# Substitutions in a nanobody designed against glucans biosynthesis protein G

The target was glucans biosynthesis protein G from Enterobacteriaceae.

Target sequence: MRRITLTLCRPAVLPATSSNRNLIRQPDGTIAFIVDFTGAEMKKLPADTPVTAQASIGDNAEIVENTVRYNPVTKGWRMILRVKVKDPKKTTDMRAALVNTDQTLSETWSYQLPANE

Starting nanobody (numbered sequentially along the chain): QVQLVESGGGLVQAGGSLRLSCAASGSIYIMDYMGWYRQAPGKQRDFLAVIDIDGGTDYADSVKGRFTISRDNAKNTAYLQMNSLKVEDTAVYYCAADDYYYDYGYYWGQGTQVTVSS

Computed backbone of the complex, before any changes:
């Protein structure tokens, strides 16, 4: 298993379910990236550690949600980075790392969203 | 709602083997991470193993080499093969899983008892 689990693109747009669940994700046209971070040293941190994400994104998009929450399944943290793309015919670059105040906790996650995504 | 149902626990002699199963129901989507924990009386719930959707695994040092986590995505089920069991492996074993389709939540099973006798 990777020490930093990367989810490169998990669009929130889902087909309609055949059951009683409505998975309406990103109805406003934004894209959510769900990225799980874990590792041997990260597993030692208390679950209530105030972990946040330092994220940056290129000029073709803006970050509209940047939240981090503890994931007890992995003993790690899950970042939800939701972005709004300006021009879908251009690529979009983004980066993030998890921090506790000034302490870097993870390697840098980076991703280039292809055009037309 | 997603529900996790563990099975396969029981009484086994030291040196023996057991295979635990954890089936996720109530979702048409495959769980993201699935993992196993255990809790002995009077102790904290301890991490044992986790498996990602692509089959990547990680283990606690205390069980590495003896326990193997696997999954069957078609059945939305995770397994824990426990070999060379010791008396100190006696505990309630819990399955955990998360998703990324509903509300990014996580779920726990009710637990299954494993008792290892000498």
């Amino acid at each position: 298993m990777r020490r930093i689990t990367l989810t490169l693109c998990r669009p929130a747009v889902l087909p309609a379910t055949s059951s009683n669940r409505n998975l309406i994700r990103q109805p406003d046209g934004t894209i959510a990236f769900i990225v799980d971070f874990t590792g041997a040293e990260m597993k030692k941190l208390p679950a209530d550690t105030p972990v946040t994400a330092q994220a940056s994104i290129g000029d073709n998009a803006e970050i509209v949600e940047n939240t981090v929450r503890y994931n007890p399944v992995t003993k790690g943290w899950r970042m939800i980075l939701r972005v709004k793309v300006k021009d879908p015919k251009k690529t979009t670059d983004m980066r993030a790392a998890l921090v506790n105040t000034d302490q870097t906790l993870s390697e840098t996650w980076s991703y280039q969203l292809p055009a037309n995504e | 709602q997603v529900q996790l149902v563990e099975s396969g626990g029981g009484l086994v002699q030291a040196g023996g083997s057991l295979r635990l199963s954890c089936a996720a129901s109530g979702s048409i989507y495959i769980m993201d991470y699935m993992g196993w924990y255990r809790q002995a009386p009077g102790k904290q719930r301890d991490f044992l193993a986790v498996i990602d959707i692509d089959g990547g695994t990680d283990y606690a040092d205390s069980v590495k080499g003896r326990f193997t986590i696997s999954r069957d995505n078609a059945k939305n089920t995770a397994y824990l093969q426990m070999n060379s069991l010791k008396v100190e492996d006696t505990a309630v074993y819990y399955c955990a899983a998360d998703d990324y389709y509903y509300d990014y939540g996580y779920y726990w099973g009710q637990g299954t008892q494993v008792t290892v006798s000498s």

All structures and effects on binding were predicted computationally, and none was measured.

## 1. I51L

The CDR2 substitution I51L reduced predicted binding relative to the starting nanobody, which remained the baseline. Leucine kept the size and hydrophobicity of isoleucine but moved the branch point away from the backbone. Neither design could be placed reliably on the target, so no contact explained the difference.

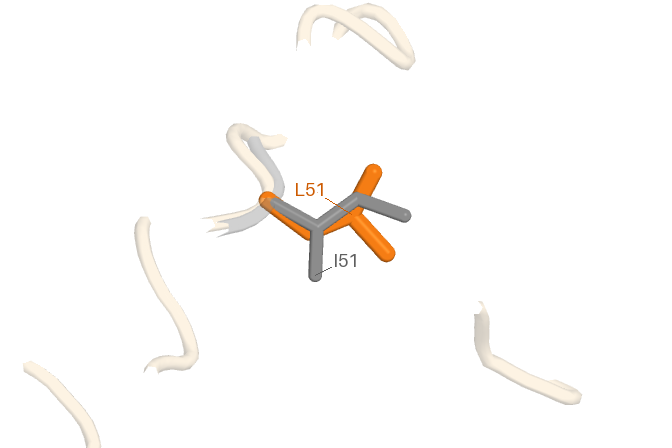
I51L, with the old binder laid onto the new pose, the old side chain gray and the new one orange; target residues, blue in other close-ups, are too distant to appear. The close-ups each come from a single predicted structure, whose polar contacts are dashed; a bond that most other predictions lack is treated as absent in the text.

## 2. D98Q

D98Q, in CDR3, underperformed the baseline in silico and was not retained. It replaced a negatively charged carboxylate with a longer, neutral amide. The binding mode was uncertain both before and after the change, so the loss could not be traced to a particular interaction.

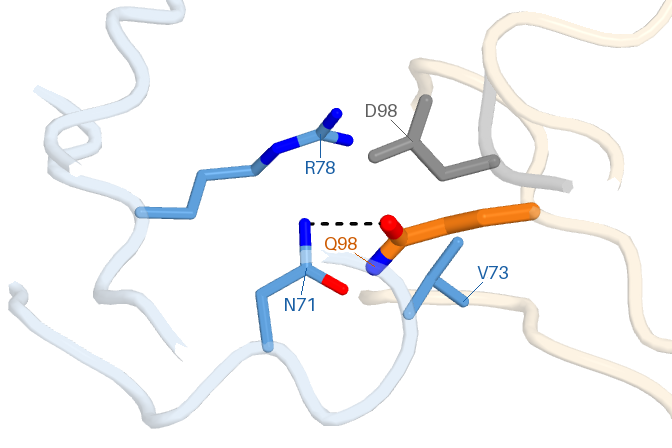
D98Q with target residues N71, V73 and R78.

## 3. V50P

V50P, in CDR2, was predicted to strengthen binding and became the baseline. Whereas the starting nanobody had no well-defined position on the target, this variant did, with P50 resting against target T74. Proline restricts the backbone while offering a compact nonpolar ring, so it may have helped by shaping the surrounding binding surface as well as through direct contact.

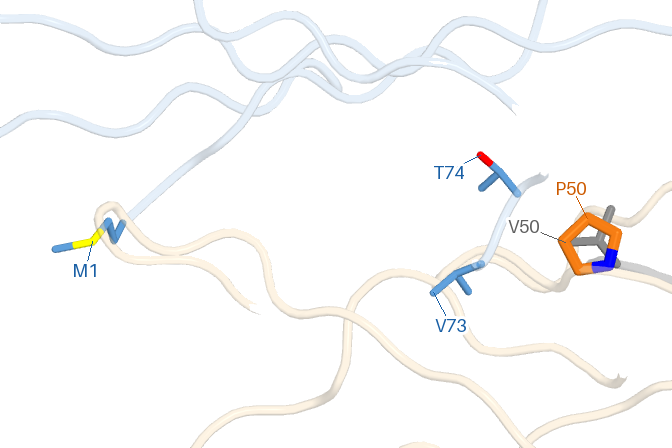
V50P with target residues M1, V73 and T74.

## 4. D98E/Y102D

Predicted binding was greatly reduced by the CDR3 pair D98E/Y102D, which was discarded. In the baseline, binder D98 formed a salt bridge with target R78, hydrogen-bonded to target N71 and lay against target V73, despite the nearby like charge of target D36. Binder Y102 had no consistent partner. The variant gave no dependable complex. The extra methylene of glutamate may have misaligned the carboxylate, but its effect could not be separated from that of the new charge at position 102.

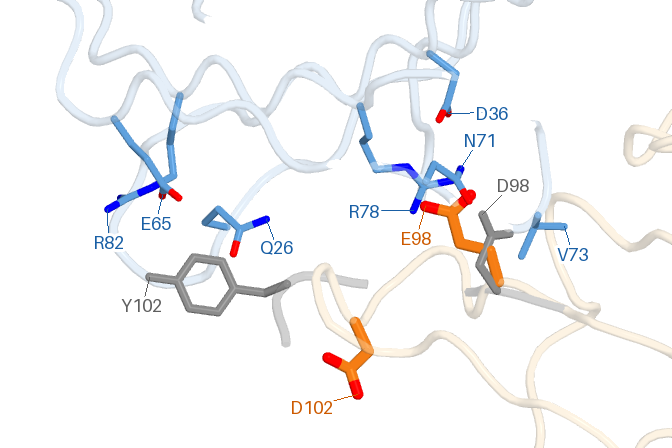
D98E/Y102D laid onto the earlier design's pose, with target residues including D36, N71, V73 and R78.

## 5. Y106S

The CDR3 variant Y106S underperformed in silico, and the baseline was kept. Binder Y106 had rested against target P72, whereas the serine variant could not be positioned with confidence. Aromatic rings often pair favorably with proline, and serine was probably too small and polar to provide an equivalent surface.

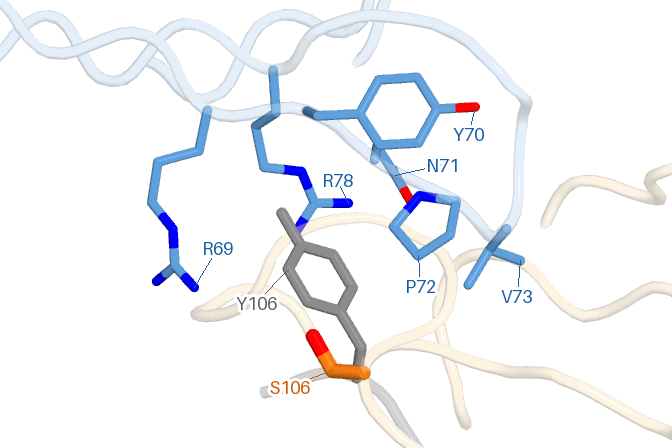
Y106S laid onto the earlier design's pose, with target residues R69 to V73 and R78.

## 6. Y106Q

Y106Q was predicted to weaken binding substantially and was not carried forward. With the ring that had met target P72 removed, the nanobody again lacked a defined binding mode. Glutamine reaches farther than serine, so the result suggested that a longer polar side chain could not stand in for the flat face of tyrosine.

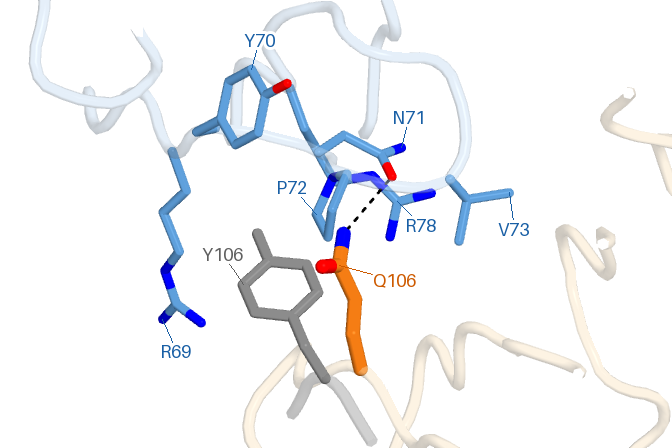
Y106Q with target residues R69 to V73 and R78.

## 7. D52A

D52A, in CDR2, left predicted binding essentially unchanged, and the baseline kept D52. Neither aspartate nor alanine made a persistent contact with the target. The carboxylate therefore appeared to contribute little, consistent with a side chain lying outside the working interface.

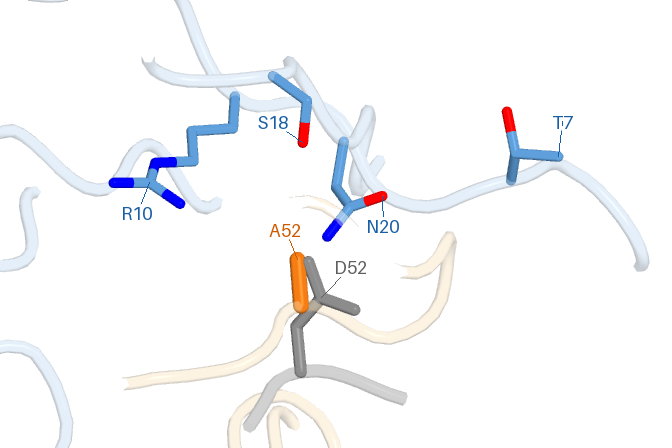
D52A with target residues T7, R10, S18 and N20.

## 8. Y33F/Y106K

Y33F/Y106K, spanning CDR1 and CDR3, underperformed by a wide margin in silico and was dropped. Binder Y33 had lain against target D36, V73 and T74, and binder Y106 against target P72. No reliable arrangement was found for the variant. Phenylalanine removed only a hydroxyl, whereas lysine exchanged a ring for a flexible, charged chain. The earlier losses at position 106 made Y106K a plausible cause, although Y33F was not tested alone.

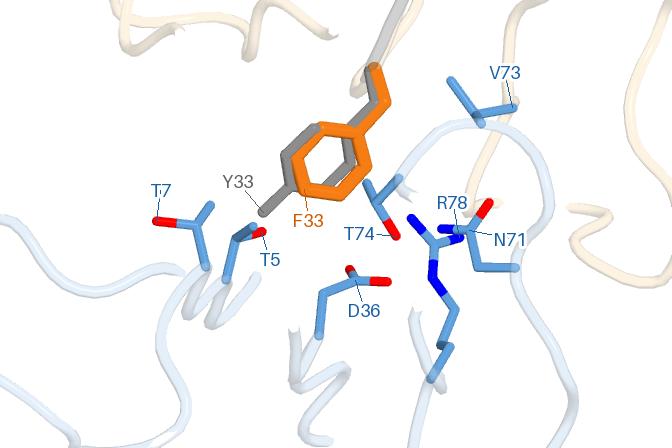
Y33F laid onto the earlier design's pose, with target residues including D36, V73 and T74.

## 9. D98W

D98W sharply reduced predicted binding, so the baseline stood. Tryptophan could not reproduce the salt bridge from binder D98 to target R78, and the variant had no settled position on the target. Its bulky indole was probably also a poor fit where the short aspartate had hydrogen-bonded to target N71. Any relief of repulsion from target D36 appeared insufficient to compensate.

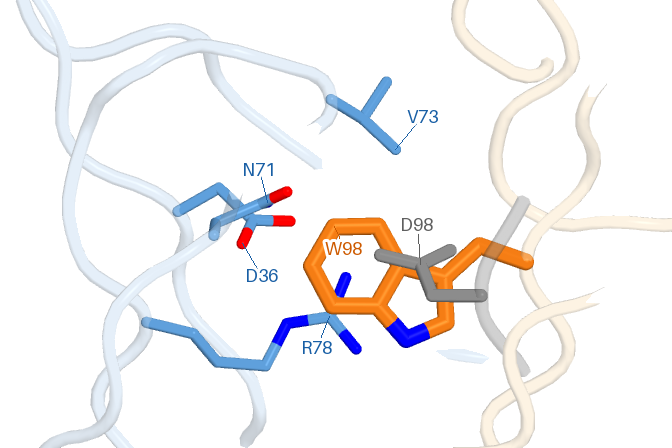
D98W with target residues D36, N71, V73 and R78.

## 10. D32A

The CDR1 substitution D32A was predicted to weaken binding greatly and was rejected. Like binder D98, D32 had formed a salt bridge with target R78 while sitting close to target D36. Truncation to alanine left the complex poorly defined. This suggested that both binder aspartates were needed around the arginine, even at the cost of approaching another acidic residue.

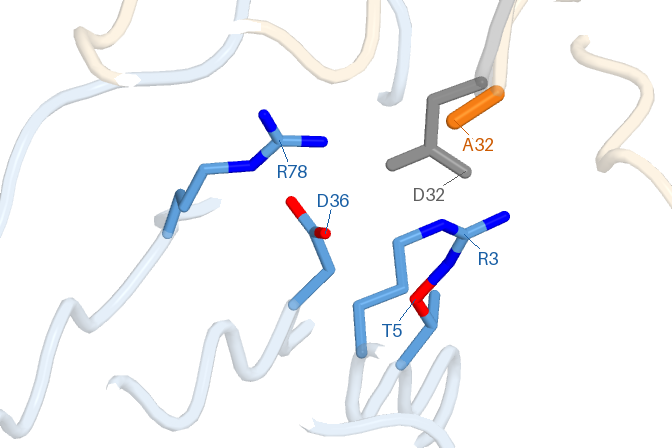
D32A laid onto the earlier design's pose, with target residues R3, T5, D36 and R78.

## 11. Y106E

With Y106E, predicted binding fell far below that of the baseline, and tyrosine was retained. The substitution put a carboxylate in place of the ring that had contacted target P72, and no trustworthy binding mode resulted. Proline offers no complementary charge, so the loss fitted the view that this position needed a broad, largely nonpolar surface.

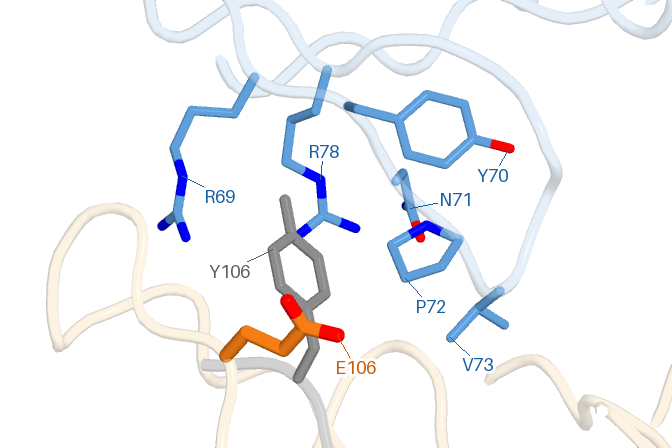
Y106E with target residues R69 to V73 and R78.

## 12. Y33K

Y33K markedly underperformed in silico and was set aside. The tyrosine had contacted target D36, V73 and T74, whereas the lysine variant could not be placed reliably. Although lysine might in principle have paired with target D36, the result suggested that the shape of a ring mattered more here than an opposite charge.

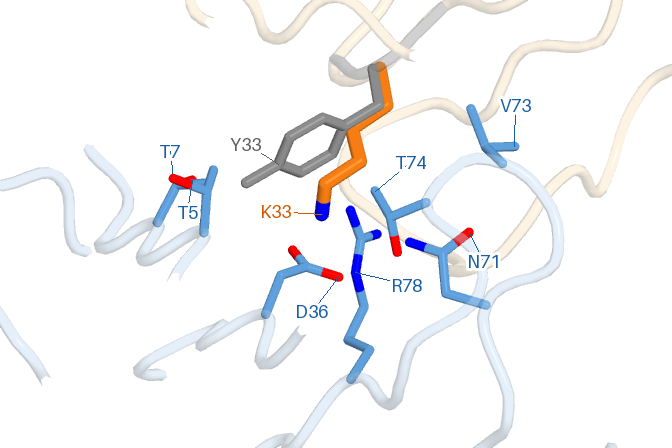
Y33K laid onto the earlier design's pose, with target residues including D36, V73 and T74.

## 13. Y33H/I53W

Y33H/I53W, in CDR1 and CDR2, improved predicted binding and joined V50P in the baseline. Binder H33 kept the contacts with target D36 and T74 but lost the one with V73. Binder I53 had only grazed target R3, whereas W53 lay against target R21. Elsewhere, binder D103 gained a backbone hydrogen bond to target R69.

Histidine preserved a flat ring whose polarity could suit the neighboring aspartate and threonine, and tryptophan offered the kind of broad aromatic face that often accommodates arginine. Either or both may have produced the gain, since neither was tested separately.

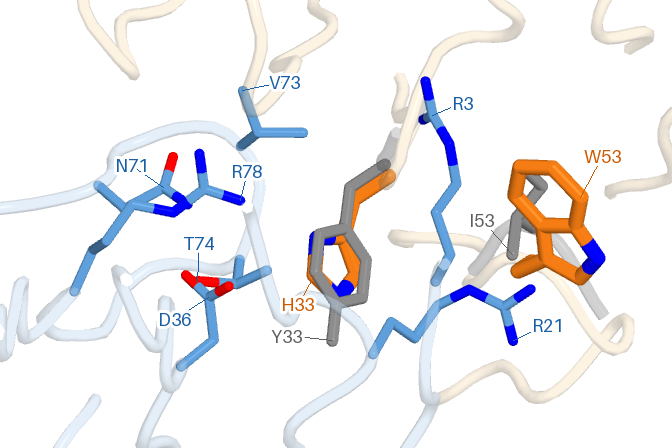
Y33H/I53W with target residues including R3, R21, D36, V73 and T74.

## 14. Y104W

Y104W, in CDR3, greatly reduced predicted binding relative to the new baseline and was not adopted. Binder Y104 had hydrogen-bonded to target Q26 and nestled against target I34 and I80, but the variant's placement was uncertain. Tryptophan is larger and lacks the phenolic hydroxyl, so aromatic character alone was apparently insufficient at a site that combined nonpolar packing with a directional polar contact.

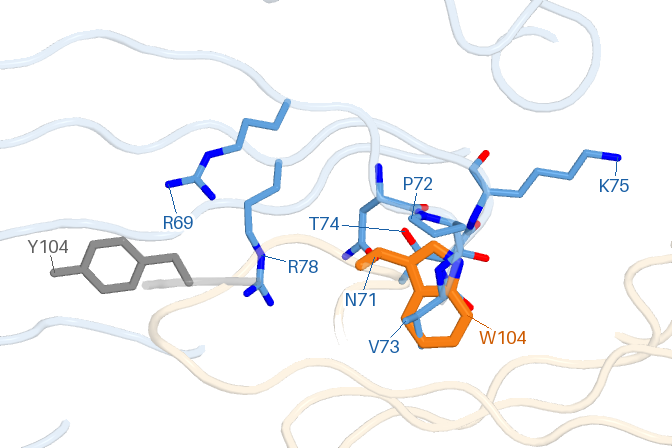
Y104W laid onto the earlier design's pose, with target residues R69, N71 to K75 and R78.

## 15. D58N

The CDR2 substitution D58N was predicted to weaken binding severely, leaving the baseline as it was. Binder D58 had formed a salt bridge with target K43, and the asparagine variant yielded no convincing complex. Because asparagine is nearly the same size and shape as aspartate, the loss pointed to the negative charge as the important feature.

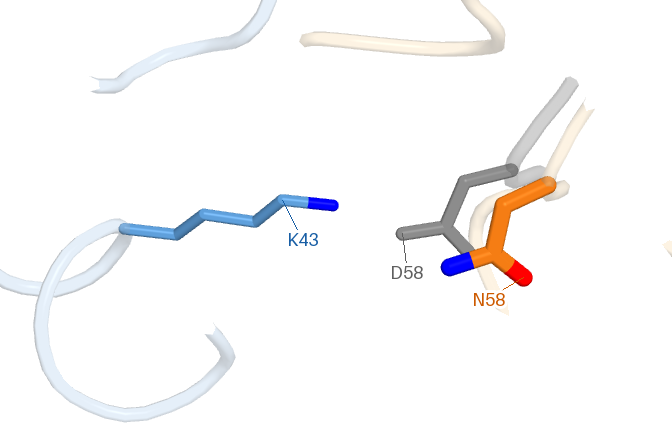
D58N with target residue K43.

## 16. D58Q/D98N

D58Q/D98N underperformed heavily in silico and was discarded. The pair neutralized the binder carboxylates that had bridged to target K43 and R78, respectively, and the binding mode became indeterminate. Amides can still form hydrogen bonds but cannot supply ion pairs. The result agreed with earlier losses at both positions, although the share of each substitution was unknown.

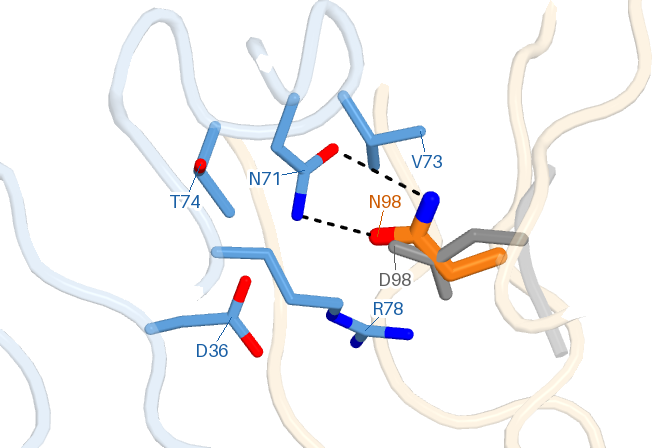
D98N with target residues D36, N71, V73, T74 and R78.

## 17. Y100L

Y100L, in CDR3, outperformed the baseline by a large margin in silico and was carried forward. Binder Y100 had contacted target I24 and I34. Leucine kept the contact with I34 and exchanged I24 for target R21, while binder Y104 gained a backbone hydrogen bond to target R78. The smaller aliphatic side chain may have fitted better between the target's isoleucine and the hydrocarbon portion of its arginine, allowing CDR3 to settle into a more favorable position.

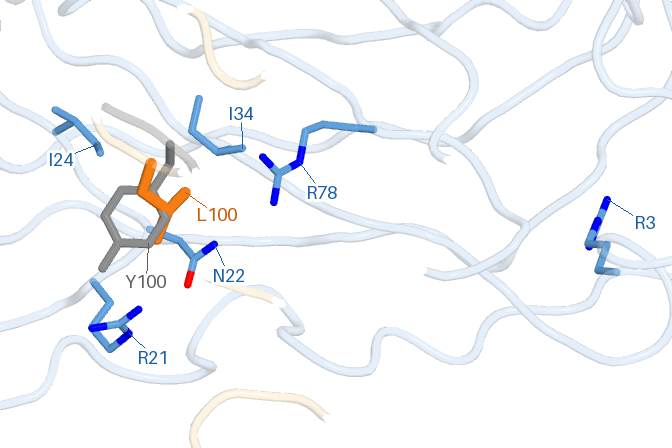
Y100L with target residues including R21, I24, I34 and R78.

## 18. I30P/D99T/Y101V

Predicted binding was improved by I30P/D99T/Y101V, and all three substitutions were retained. In CDR1, P30 made only marginal contact with target R21, as I30 had. In CDR3, T99 preserved the backbone hydrogen bond from position 99 to target R78, and neither Y101 nor V101 engaged the target consistently. These contacts did not explain the gain. An effect on loop conformation was possible, but no single substitution could be credited.

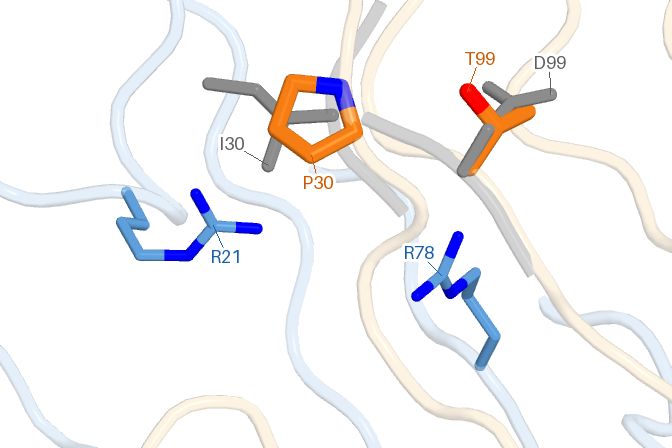
D99T and I30P with target residues R21 and R78.

## Final design and interface preferences

The best design was I30P/Y33H/V50P/I53W/D99T/Y100L/Y101V. It far outperformed the starting nanobody in silico, and its interface was predicted with confidence.

Final sequence: QVQLVESGGGLVQAGGSLRLSCAASGSIYPMDHMGWYRQAPGKQRDFLAPIDWDGGTDYADSVKGRFTISRDNAKNTAYLQMNSLKVEDTAVYYCAADTLVYDYGYYWGQGTQVTVSS

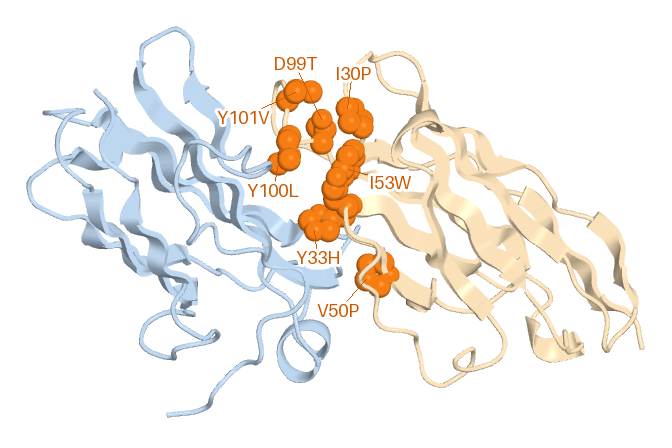
The whole final complex, with the target pale blue, the binder pale orange and side chains that differ from the start shown as orange spheres.

The predictions favored short acidic side chains opposite the target's basic residues. Binder D32 and D98 both paired with target R78, D32 also reached target R21 in the final complex, and binder D58 paired with target K43. CDR3 added backbone hydrogen bonds from T99 and Y104 to target R78 and from D103 to target R69.

Around these charges, the models favored rings and well-fitted nonpolar groups. The target loop from P72 to T74 was central: its P72 met binder Y106 and framework residues Y37 and W108, its V73 met binder F47, A96 and D98, and its T74 met binder H33, F47 and P50. The framework residues and A96 were not varied. Target I34 was best served by leucine at binder position 100 and tyrosine at 104, the latter also engaging target Q26 and I80. Histidine at binder position 33 and tryptophan at 53 were favored as a pair.

The predictions argued against neutralizing binder D32, D58 or D98, replacing Y106 with a non-aromatic polar or charged residue, placing lysine at position 33, or enlarging Y104 to tryptophan.